Interviewer: The target is a bacterial DUF4926 domain-containing protein: MRFELYTDVTLACDLPEHRLRRGDIVKLVEHHVAPDGTEGYSIEVFTALGSTLTVTTVPANALEALRQDEVLCARML

The starting antibody Fv, numbered sequentially along each chain, is: VH: QITLKESGPTLVKPTQTLTLTCTFSGFSLSTSDIALSWIRQPPGKALEWLALINWYWFIKNNPSLKSRLTVTKDTSKNQVVLTMTNMDPVDTATYYCARLYQLRRFDYWGQGTLVTVSS VL: DIQMTQSPSSLSTSVGDRVTITCRASQGIRHVLAWYQQKPGKAPKLLIYEASKLHSGVASRFSGSGSGTDFTFTISSLQPEDVATYFCQQSFNGLITFGQGTKLEIK

Computed backbone of the complex, before any changes:
């Protein structure tokens, strides 16, 4: 398992169908492995005030760990 | 209009394999926030989740039944198929297919099909 | 795994009364809980999702609250058409479990 469940990571790519962009913070809520061994995660995305915007599933390579040199910013949808 | 319909045998003998088909319309399994699930309900008892399959590549089975369950899909026919091996009279139940939205809610259900397991 | 326990198992009350049904999870599930209505011979109908959000087209007399392990479903003023079995459902850990149901009747 590449990432720990119930931790925050960032999107490594845009998800325009969900109004999400590369760099957005997402929470990992489920881990998946496809028959070919490809890993995926279900992600929950929150608004700044904590309500759920969407829950969707992405491959692990659409995700990137948070880094020490990053600060959190608010963006409008 | 979104619909789901279960089809298959209504009477199965002990030890036989049950195959049920869910035919759906009004949506596709091509979006990453939708899964199709099988759920059963023995007469007068609680609902029991069996399995789900989502648009891509992962399947979840109820761990207590996982050795008996296979879920597949046929996207050309808008169908999801449940196979359950080694049927027993305790498996007598109404079997539903239902749409799971965003992993959190079953917003559309088929009417269900009663499957009786007896000799 | 995560067990869902409903209380009471049955309830008989009068039209216009406030109805309260509870679900308790065997471990924390945040807000990942839905409530359903099921009438005899029919498939379940979604009422509430994410503990407190009303599904589209559902009457406003239905509501839900709670988080963590303790959840409450409320009908503010019981109507004759609300006679049904009600149950909760969790999907917090990717495995889905249902409460055993509460049969609601009018006396």
């Amino acid at each position: 398992m590449r990432f720990e469940l119930y931790t925050d990571v960032t999107l490594a790519c845009d998800l325009p169908e969900h109004r999400l962009r590369r760099g957005d913070i997402v929470k990992l809520v489920e881990h998946h492995v496809a028959p070919d061994g490809t890993e995926g995660y279900s992600i929950e995305v929150f608004t700044a005030l904590g309500s759920t915007l969407t829950v969707t599933t992405v491959p692990a390579n659409a995700l990137e760990a948070l880094r020490q040199d990053e600060v959190l910013c608010a963006r409008m949808l | 209009q979104i619909t789901l319909k279960e089809s298959g045998p209504t009477l199965v003998k002990p030890t036989q394999t049950l195959t049920l088909t869910c035919t759906f319309s009004g949506f596709s399994l091509s979006t990453s926030d939708i899964a199709l699930s099988w759920i059963r309900q023995p007469p007068g008892k609680a609902l029991e989740w069996l399995a789900l399959i989502n648009w891509y590549w992962f399947i979840k089975n109820n761990p207590s039944l996982k050795s008996r369950l296979t879920v597949t899909k046929d996207t050309s026919k808008n169908q999801v198929v449940l196979t359950m091996t080694n049927m027993d009279p305790v498996d007598t139940a109404t079997y539903y297919c239902a749409r799971l939205y965003q992993l959190r809610r079953f917003d559309y259900w088929g009417q269900g099909t009663l499957v009786t397991v007896s000799s | 795994d995560i067990q869902m326990t409903q209380s009471p198992s049955s309830l008989s009350t009068s039209v216009g009364d406030r109805v309260t049904i509870t679900c308790r999870a065997s471990q924390g599930i945040r807000h990942v809980l839905a409530w359903y209505q099921q009438k005899p011979g029919k498939a379940p109908k979604l009422l509430i999702y994410e503990a407190s959000k009303l599904h589209s087209g559902v009457a406003s007399r239905f509501s839900g609250s709670g988080s963590g392990t303790d959840f409450t479903f409320t009908i503010s003023s019981l109507q004759p058409e609300d006679v049904a079995t009600y149950f909760c459902q969790q999907s917090f850990n990717g495995l889905i479990t249902f409460g055993q149901g509460t049969k609601l009747e009018i006396k």

Designer: Every structure and outcome here is computed, not measured.

Interviewer: Heavy Ser32 hydrogen-bonds to target His18 and Thr56, and heavy Arg104 forms a salt bridge with target Glu44. Does the heavy p.Ser32His plus p.Arg104His variant gain or lose affinity?

Designer: It loses a great deal of predicted affinity, so the parent sequence stays. No reliable binding arrangement emerges. Histidine may crowd serine's site or lack the charge Glu44 favors, but these effects cannot be separated.

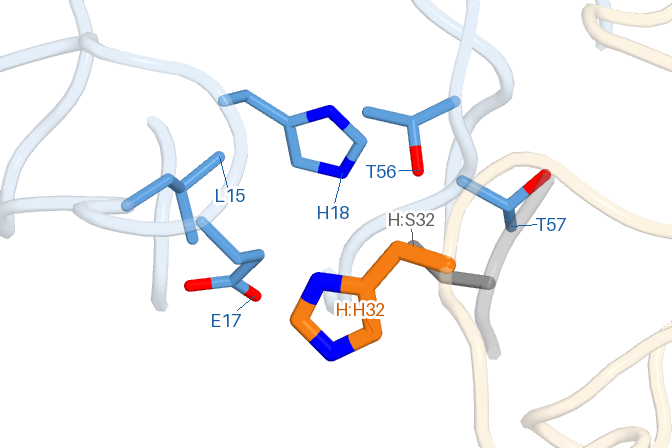
Heavy p.Ser32His, with the old side chain gray, the new one orange, and target Leu15, Glu17, His18, Thr56 and Thr57 blue. Dashes in these pictures mark polar contacts in a single prediction; the discussion ignores those that don't recur across predictions.

Interviewer: Light Glu50 grazes target Thr52, and light Gly94 grazes target Glu30. Any binding benefit from light p.Glu50Leu with p.Gly94Arg?

Designer: None. The pair is a predicted liability and is dropped. The modelled complex is too uncertain to show why.

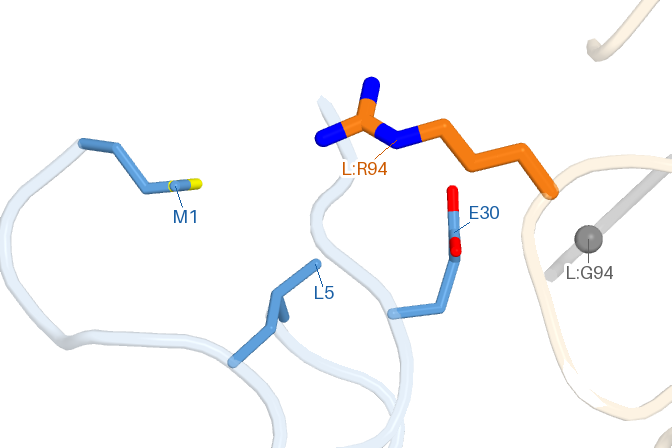
Light p.Gly94Arg with target Met1, Leu5 and Glu30.

Interviewer: Heavy Gln102 hydrogen-bonds to target Thr54 and rests against Val55. What's the effect of heavy p.Gln102Val?

Designer: Negative, by prediction, so glutamine stays. The antibody's placement is uncertain, but valine's side chain cannot make that hydrogen bond, which may matter.

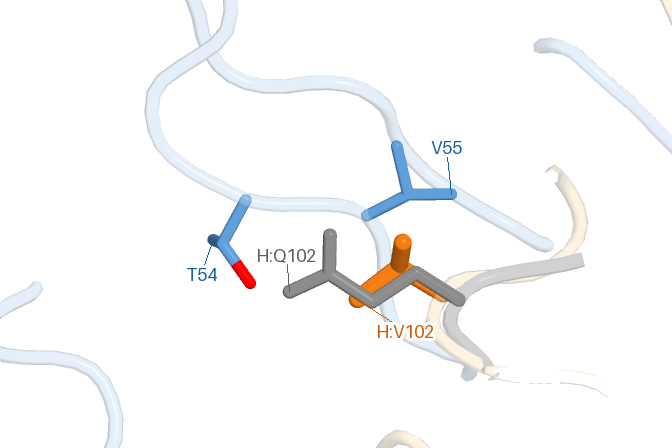
Heavy p.Gln102Val with target Thr54 and Val55.

Interviewer: Heavy Thr31 has no lasting target contact. Does heavy p.Thr31Arg raise or lower affinity?

Designer: It raises predicted affinity and joins the parent sequence. Arginine makes no lasting contact either, but heavy Trp55 now hydrogen-bonds to target Thr57's backbone and meets Pro59, while heavy Tyr56 meets target Thr38. The benefit is probably indirect, through loop positioning.

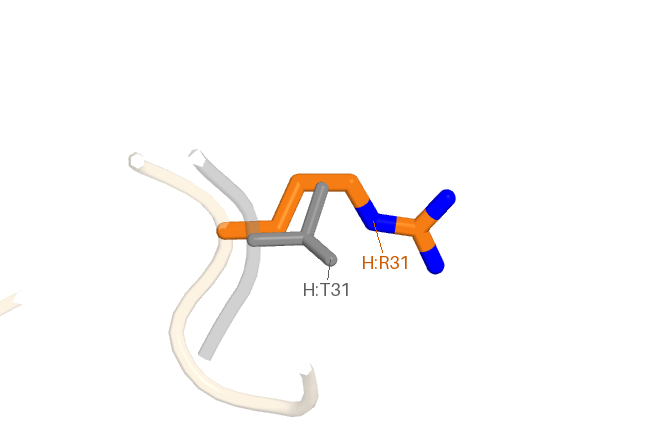
Heavy p.Thr31Arg, with no target residue near enough to draw.

Interviewer: Light Gly94 only brushes target Glu30. Any benefit from light p.Gly94Lys?

Designer: No predicted benefit or harm, so it is not kept. Lysine also just brushes Glu30, and heavy Lys60 loses its hydrogen bond to target His31's backbone. A nearby positive charge is apparently not enough.

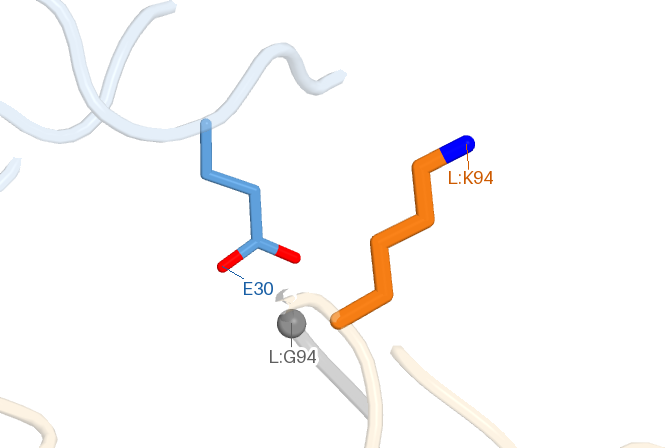
Light p.Gly94Lys with target Glu30.

Interviewer: Back to heavy Gln102, against target Thr54 and Val55. What's the effect of heavy p.Gln102Phe?

Designer: Strongly negative in the prediction, and it is discarded. There is no dependable structure, but the ring may fit poorly, and it lacks glutamine's hydrogen-bonding amide.

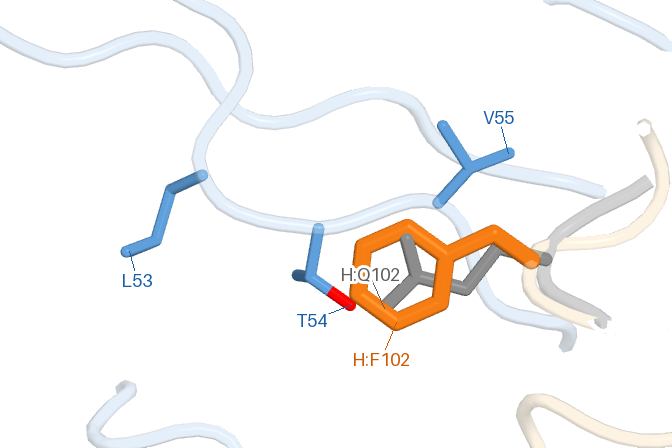
Heavy p.Gln102Phe with target Leu53, Thr54 and Val55.

Interviewer: Heavy Tyr56 lies against target Thr38 and Pro59. Heavy Lys60 pairs with target Glu30, touches His32 and hydrogen-bonds to His31's backbone. Does the heavy p.Tyr56Gln plus p.Lys60Glu variant gain or lose affinity?

Designer: It loses predicted affinity, and neither substitution stays. Glutamine only skims target Ala34 and Pro59, and glutamate finds no stable partner. Heavy Trp55 loses its bond to target Thr57, and heavy Leu103 leaves target Ser42. Repulsion from Glu30 and lost aromatic packing could both contribute.

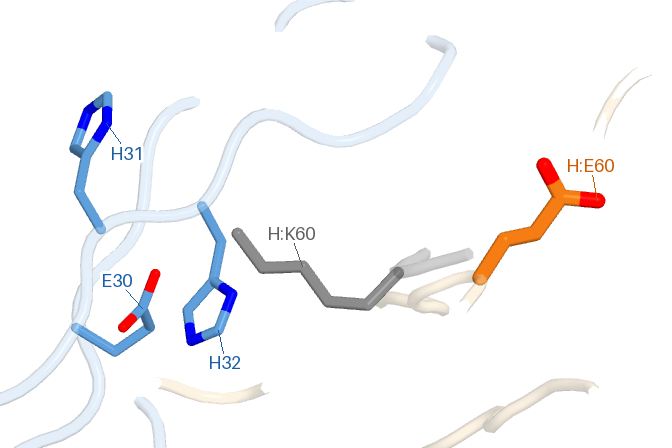
Heavy p.Lys60Glu with target Glu30, His31 and His32.

Interviewer: Light Glu50 hardly reaches target Thr52. Any benefit from light p.Glu50Gln?

Designer: None. It's a predicted liability, so glutamate remains. Glutamine's contact is equally faint, and heavy Trp55 adds packing against target Thr57, so the contacts don't explain the loss.

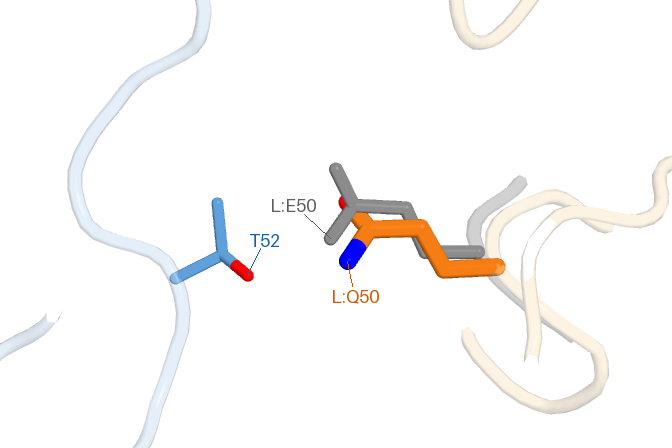
Light p.Glu50Gln with target Thr52.

Interviewer: Heavy Asn54 grazes target Thr57. What does heavy p.Asn54His mean for binding?

Designer: Positive, by prediction, and it enters the parent sequence. Histidine settles against target His32. Heavy Trp55 adds packing with target Thr57 and Val58, while heavy Tyr56 trades target Pro59 for Ala34. The ring probably helps this loop fit more closely.

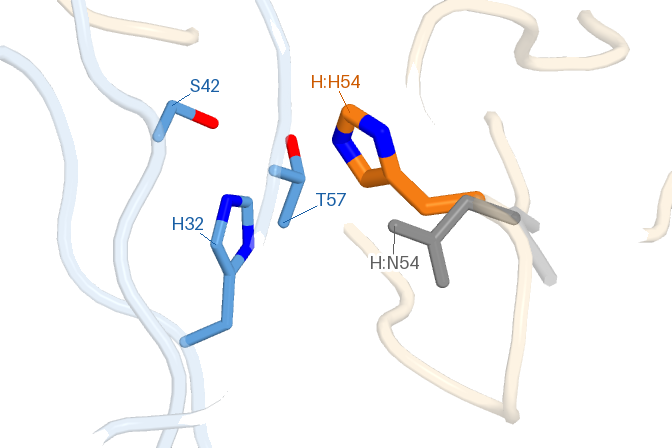
Heavy p.Asn54His with target His32, Ser42 and Thr57.

Interviewer: Heavy Lys60 engages target Glu30, His31 and His32, while light Gly94 skims that same glutamate. Does heavy p.Lys60Arg with light p.Gly94Lys gain or lose affinity?

Designer: It gains predicted affinity, and both carry forward. Arginine retains just the Glu30 salt bridge, and lysine now lies against Glu30. Heavy Trp57 gains contacts with target His32, Ala34 and Thr38, though heavy Ser32 loses hydrogen bonds. Two positive groups plausibly suit this glutamate. The lysine alone is neutral in an earlier parent sequence, but no variant isolates the arginine.

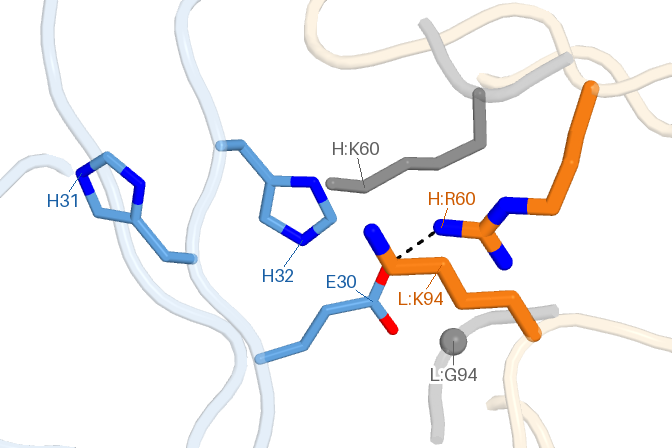
Heavy p.Lys60Arg and light p.Gly94Lys with target Glu30, His31 and His32.

Interviewer: With light Lys94 against target Glu30, any benefit from light p.Lys94Arg?

Designer: Predicted binding is about the same, so lysine stays. Arginine keeps the packing and adds a salt bridge, perhaps worth little because heavy Arg60 already supplies one.

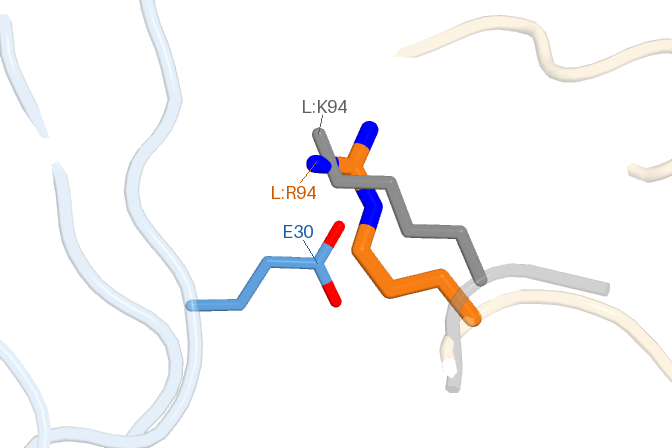
Light p.Lys94Arg with target Glu30.

Interviewer: Heavy Arg104 and light Arg30 both form salt bridges with target Glu44, and Arg104 also touches target Val55. What's the effect of heavy p.Arg104Thr with light p.Arg30Phe?

Designer: Strongly negative for predicted binding, so both arginines remain. Neither replacement holds a target contact. Losing the charge pairing is the likely cause, though each substitution's share is unknown.

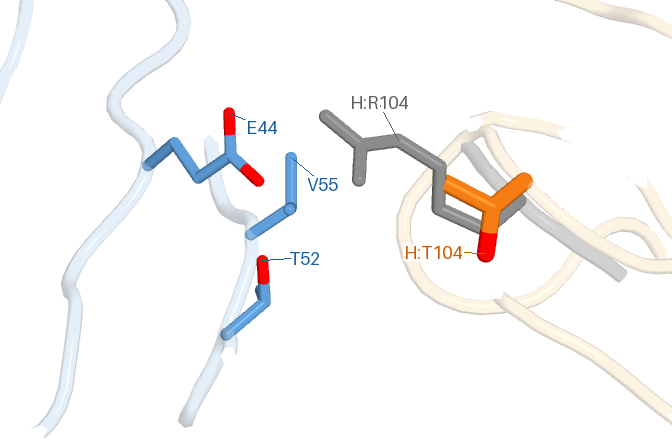
Heavy p.Arg104Thr with target Glu44, Thr52 and Val55.

Interviewer: Heavy Gln102 contacts target Thr54 and Val55, and light Arg30 pairs with target Glu44. Does affinity rise or fall with heavy p.Gln102Arg plus light p.Arg30Glu?

Designer: Predicted affinity falls sharply, and both are dropped. Arginine preserves glutamine's contacts, but the new glutamate pairs with target Lys27 instead of Glu44. Heavy Tyr56 loses its bonds to target Asp36 and Thr38, although heavy Ser32 and Trp55 gain hydrogen bonds. The charge reversal may be costly, but it is not isolated.

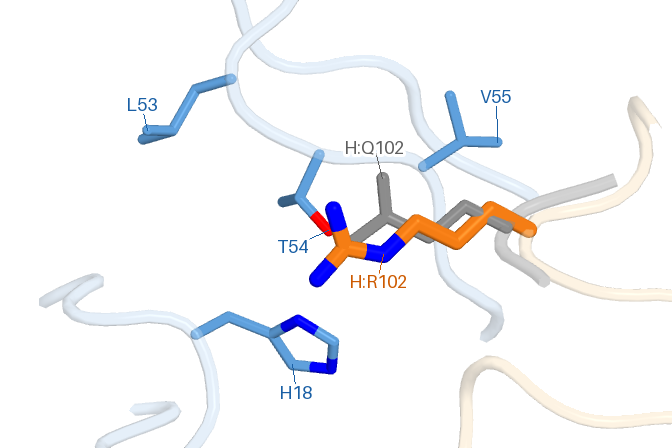
Heavy p.Gln102Arg with target His18, Leu53, Thr54 and Val55.

Interviewer: Heavy Gln102 still bonds to target Thr54 and touches Val55. Any benefit from heavy p.Gln102Phe in the current parent sequence?

Designer: None. It's a large predicted liability and is set aside. The ring lies against target Leu53 and Thr54 without the hydrogen bond, and the antibody shifts. Heavy Ser32 regains hydrogen bonds, but heavy Trp57 loses target His32, Ala34 and Thr38. Glutamine seems to help align the wider interface.

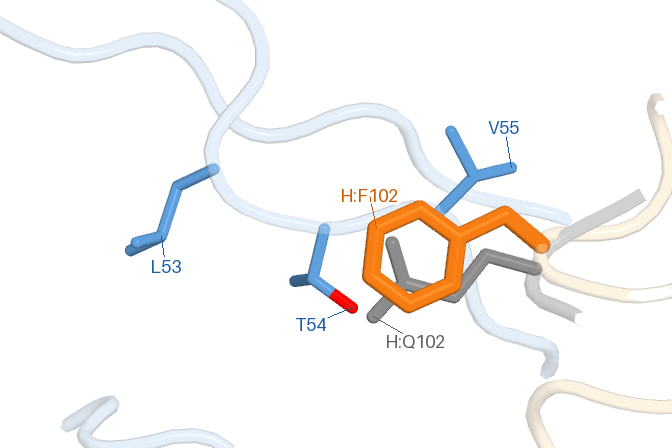
Heavy p.Gln102Phe with target Leu53, Thr54 and Val55.

Interviewer: Heavy Tyr56 rests against target Ala34 and Asp36 and hydrogen-bonds to Asp36 and Thr38. What's the effect of heavy p.Tyr56Arg?

Designer: Neutral, by prediction, so tyrosine stays. Arginine only brushes target Ala34, Pro35, Thr38 and Pro59. Heavy Ser32 regains hydrogen bonds with target His18, Thr56 and Thr57, which may compensate.

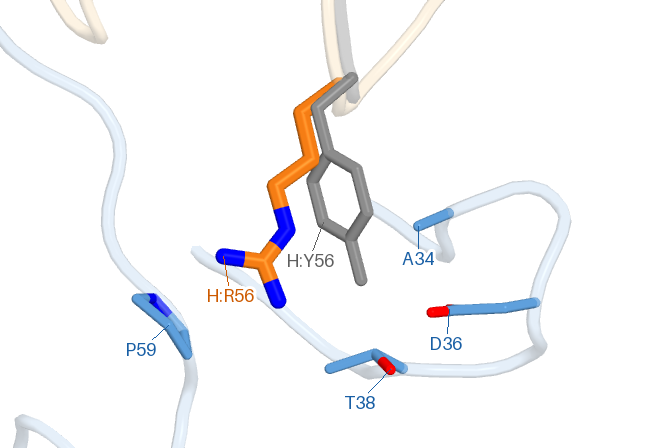
Heavy p.Tyr56Arg with target Ala34, Asp36, Thr38 and Pro59.

Interviewer: Which design is best overall?

Designer: The one carrying heavy p.Thr31Arg, p.Asn54His and p.Lys60Arg with light p.Gly94Lys. Its interface is confidently modelled, and its predicted binding is far better than the starting design's: VH: QITLKESGPTLVKPTQTLTLTCTFSGFSLSRSDIALSWIRQPPGKALEWLALIHWYWFIRNNPSLKSRLTVTKDTSKNQVVLTMTNMDPVDTATYYCARLYQLRRFDYWGQGTLVTVSS VL: DIQMTQSPSSLSTSVGDRVTITCRASQGIRHVLAWYQQKPGKAPKLLIYEASKLHSGVASRFSGSGSGTDFTFTISSLQPEDVATYFCQQSFNKLITFGQGTKLEIK

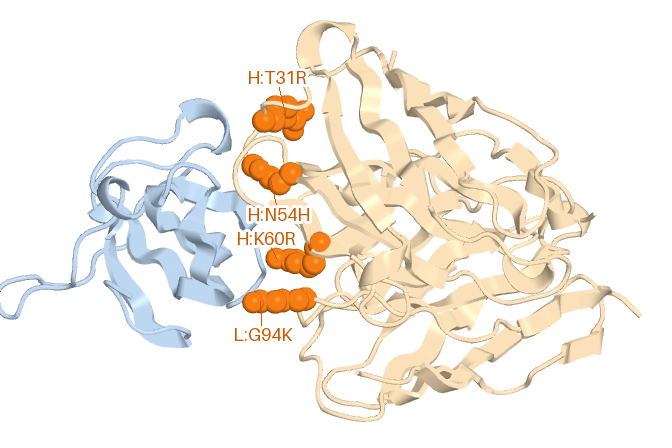
The final complex, with the target pale blue, the binder pale orange and substituted side chains as orange spheres.

Interviewer: What does this target want from a binder?

Designer: The predictions favor positive side chains around two target glutamates: heavy Arg60 and light Lys94 or Arg94 at Glu30, and heavy Arg104 and light Arg30 at Glu44. They favor glutamine at heavy 102, bonding to target Thr54, with hydrophobic heavy Leu103 against target Val55. Rings suit target His32 and its surroundings, including heavy His54, Phe58 and the broadly packed Trp57. Heavy Arg31 appears to help indirectly, while heavy 56 accepts tyrosine or arginine.

They disfavor valine or phenylalanine at heavy 102 and glutamine at light 50. They also argue against removing or reversing the positive charges facing those glutamates, though that evidence comes from paired substitutions.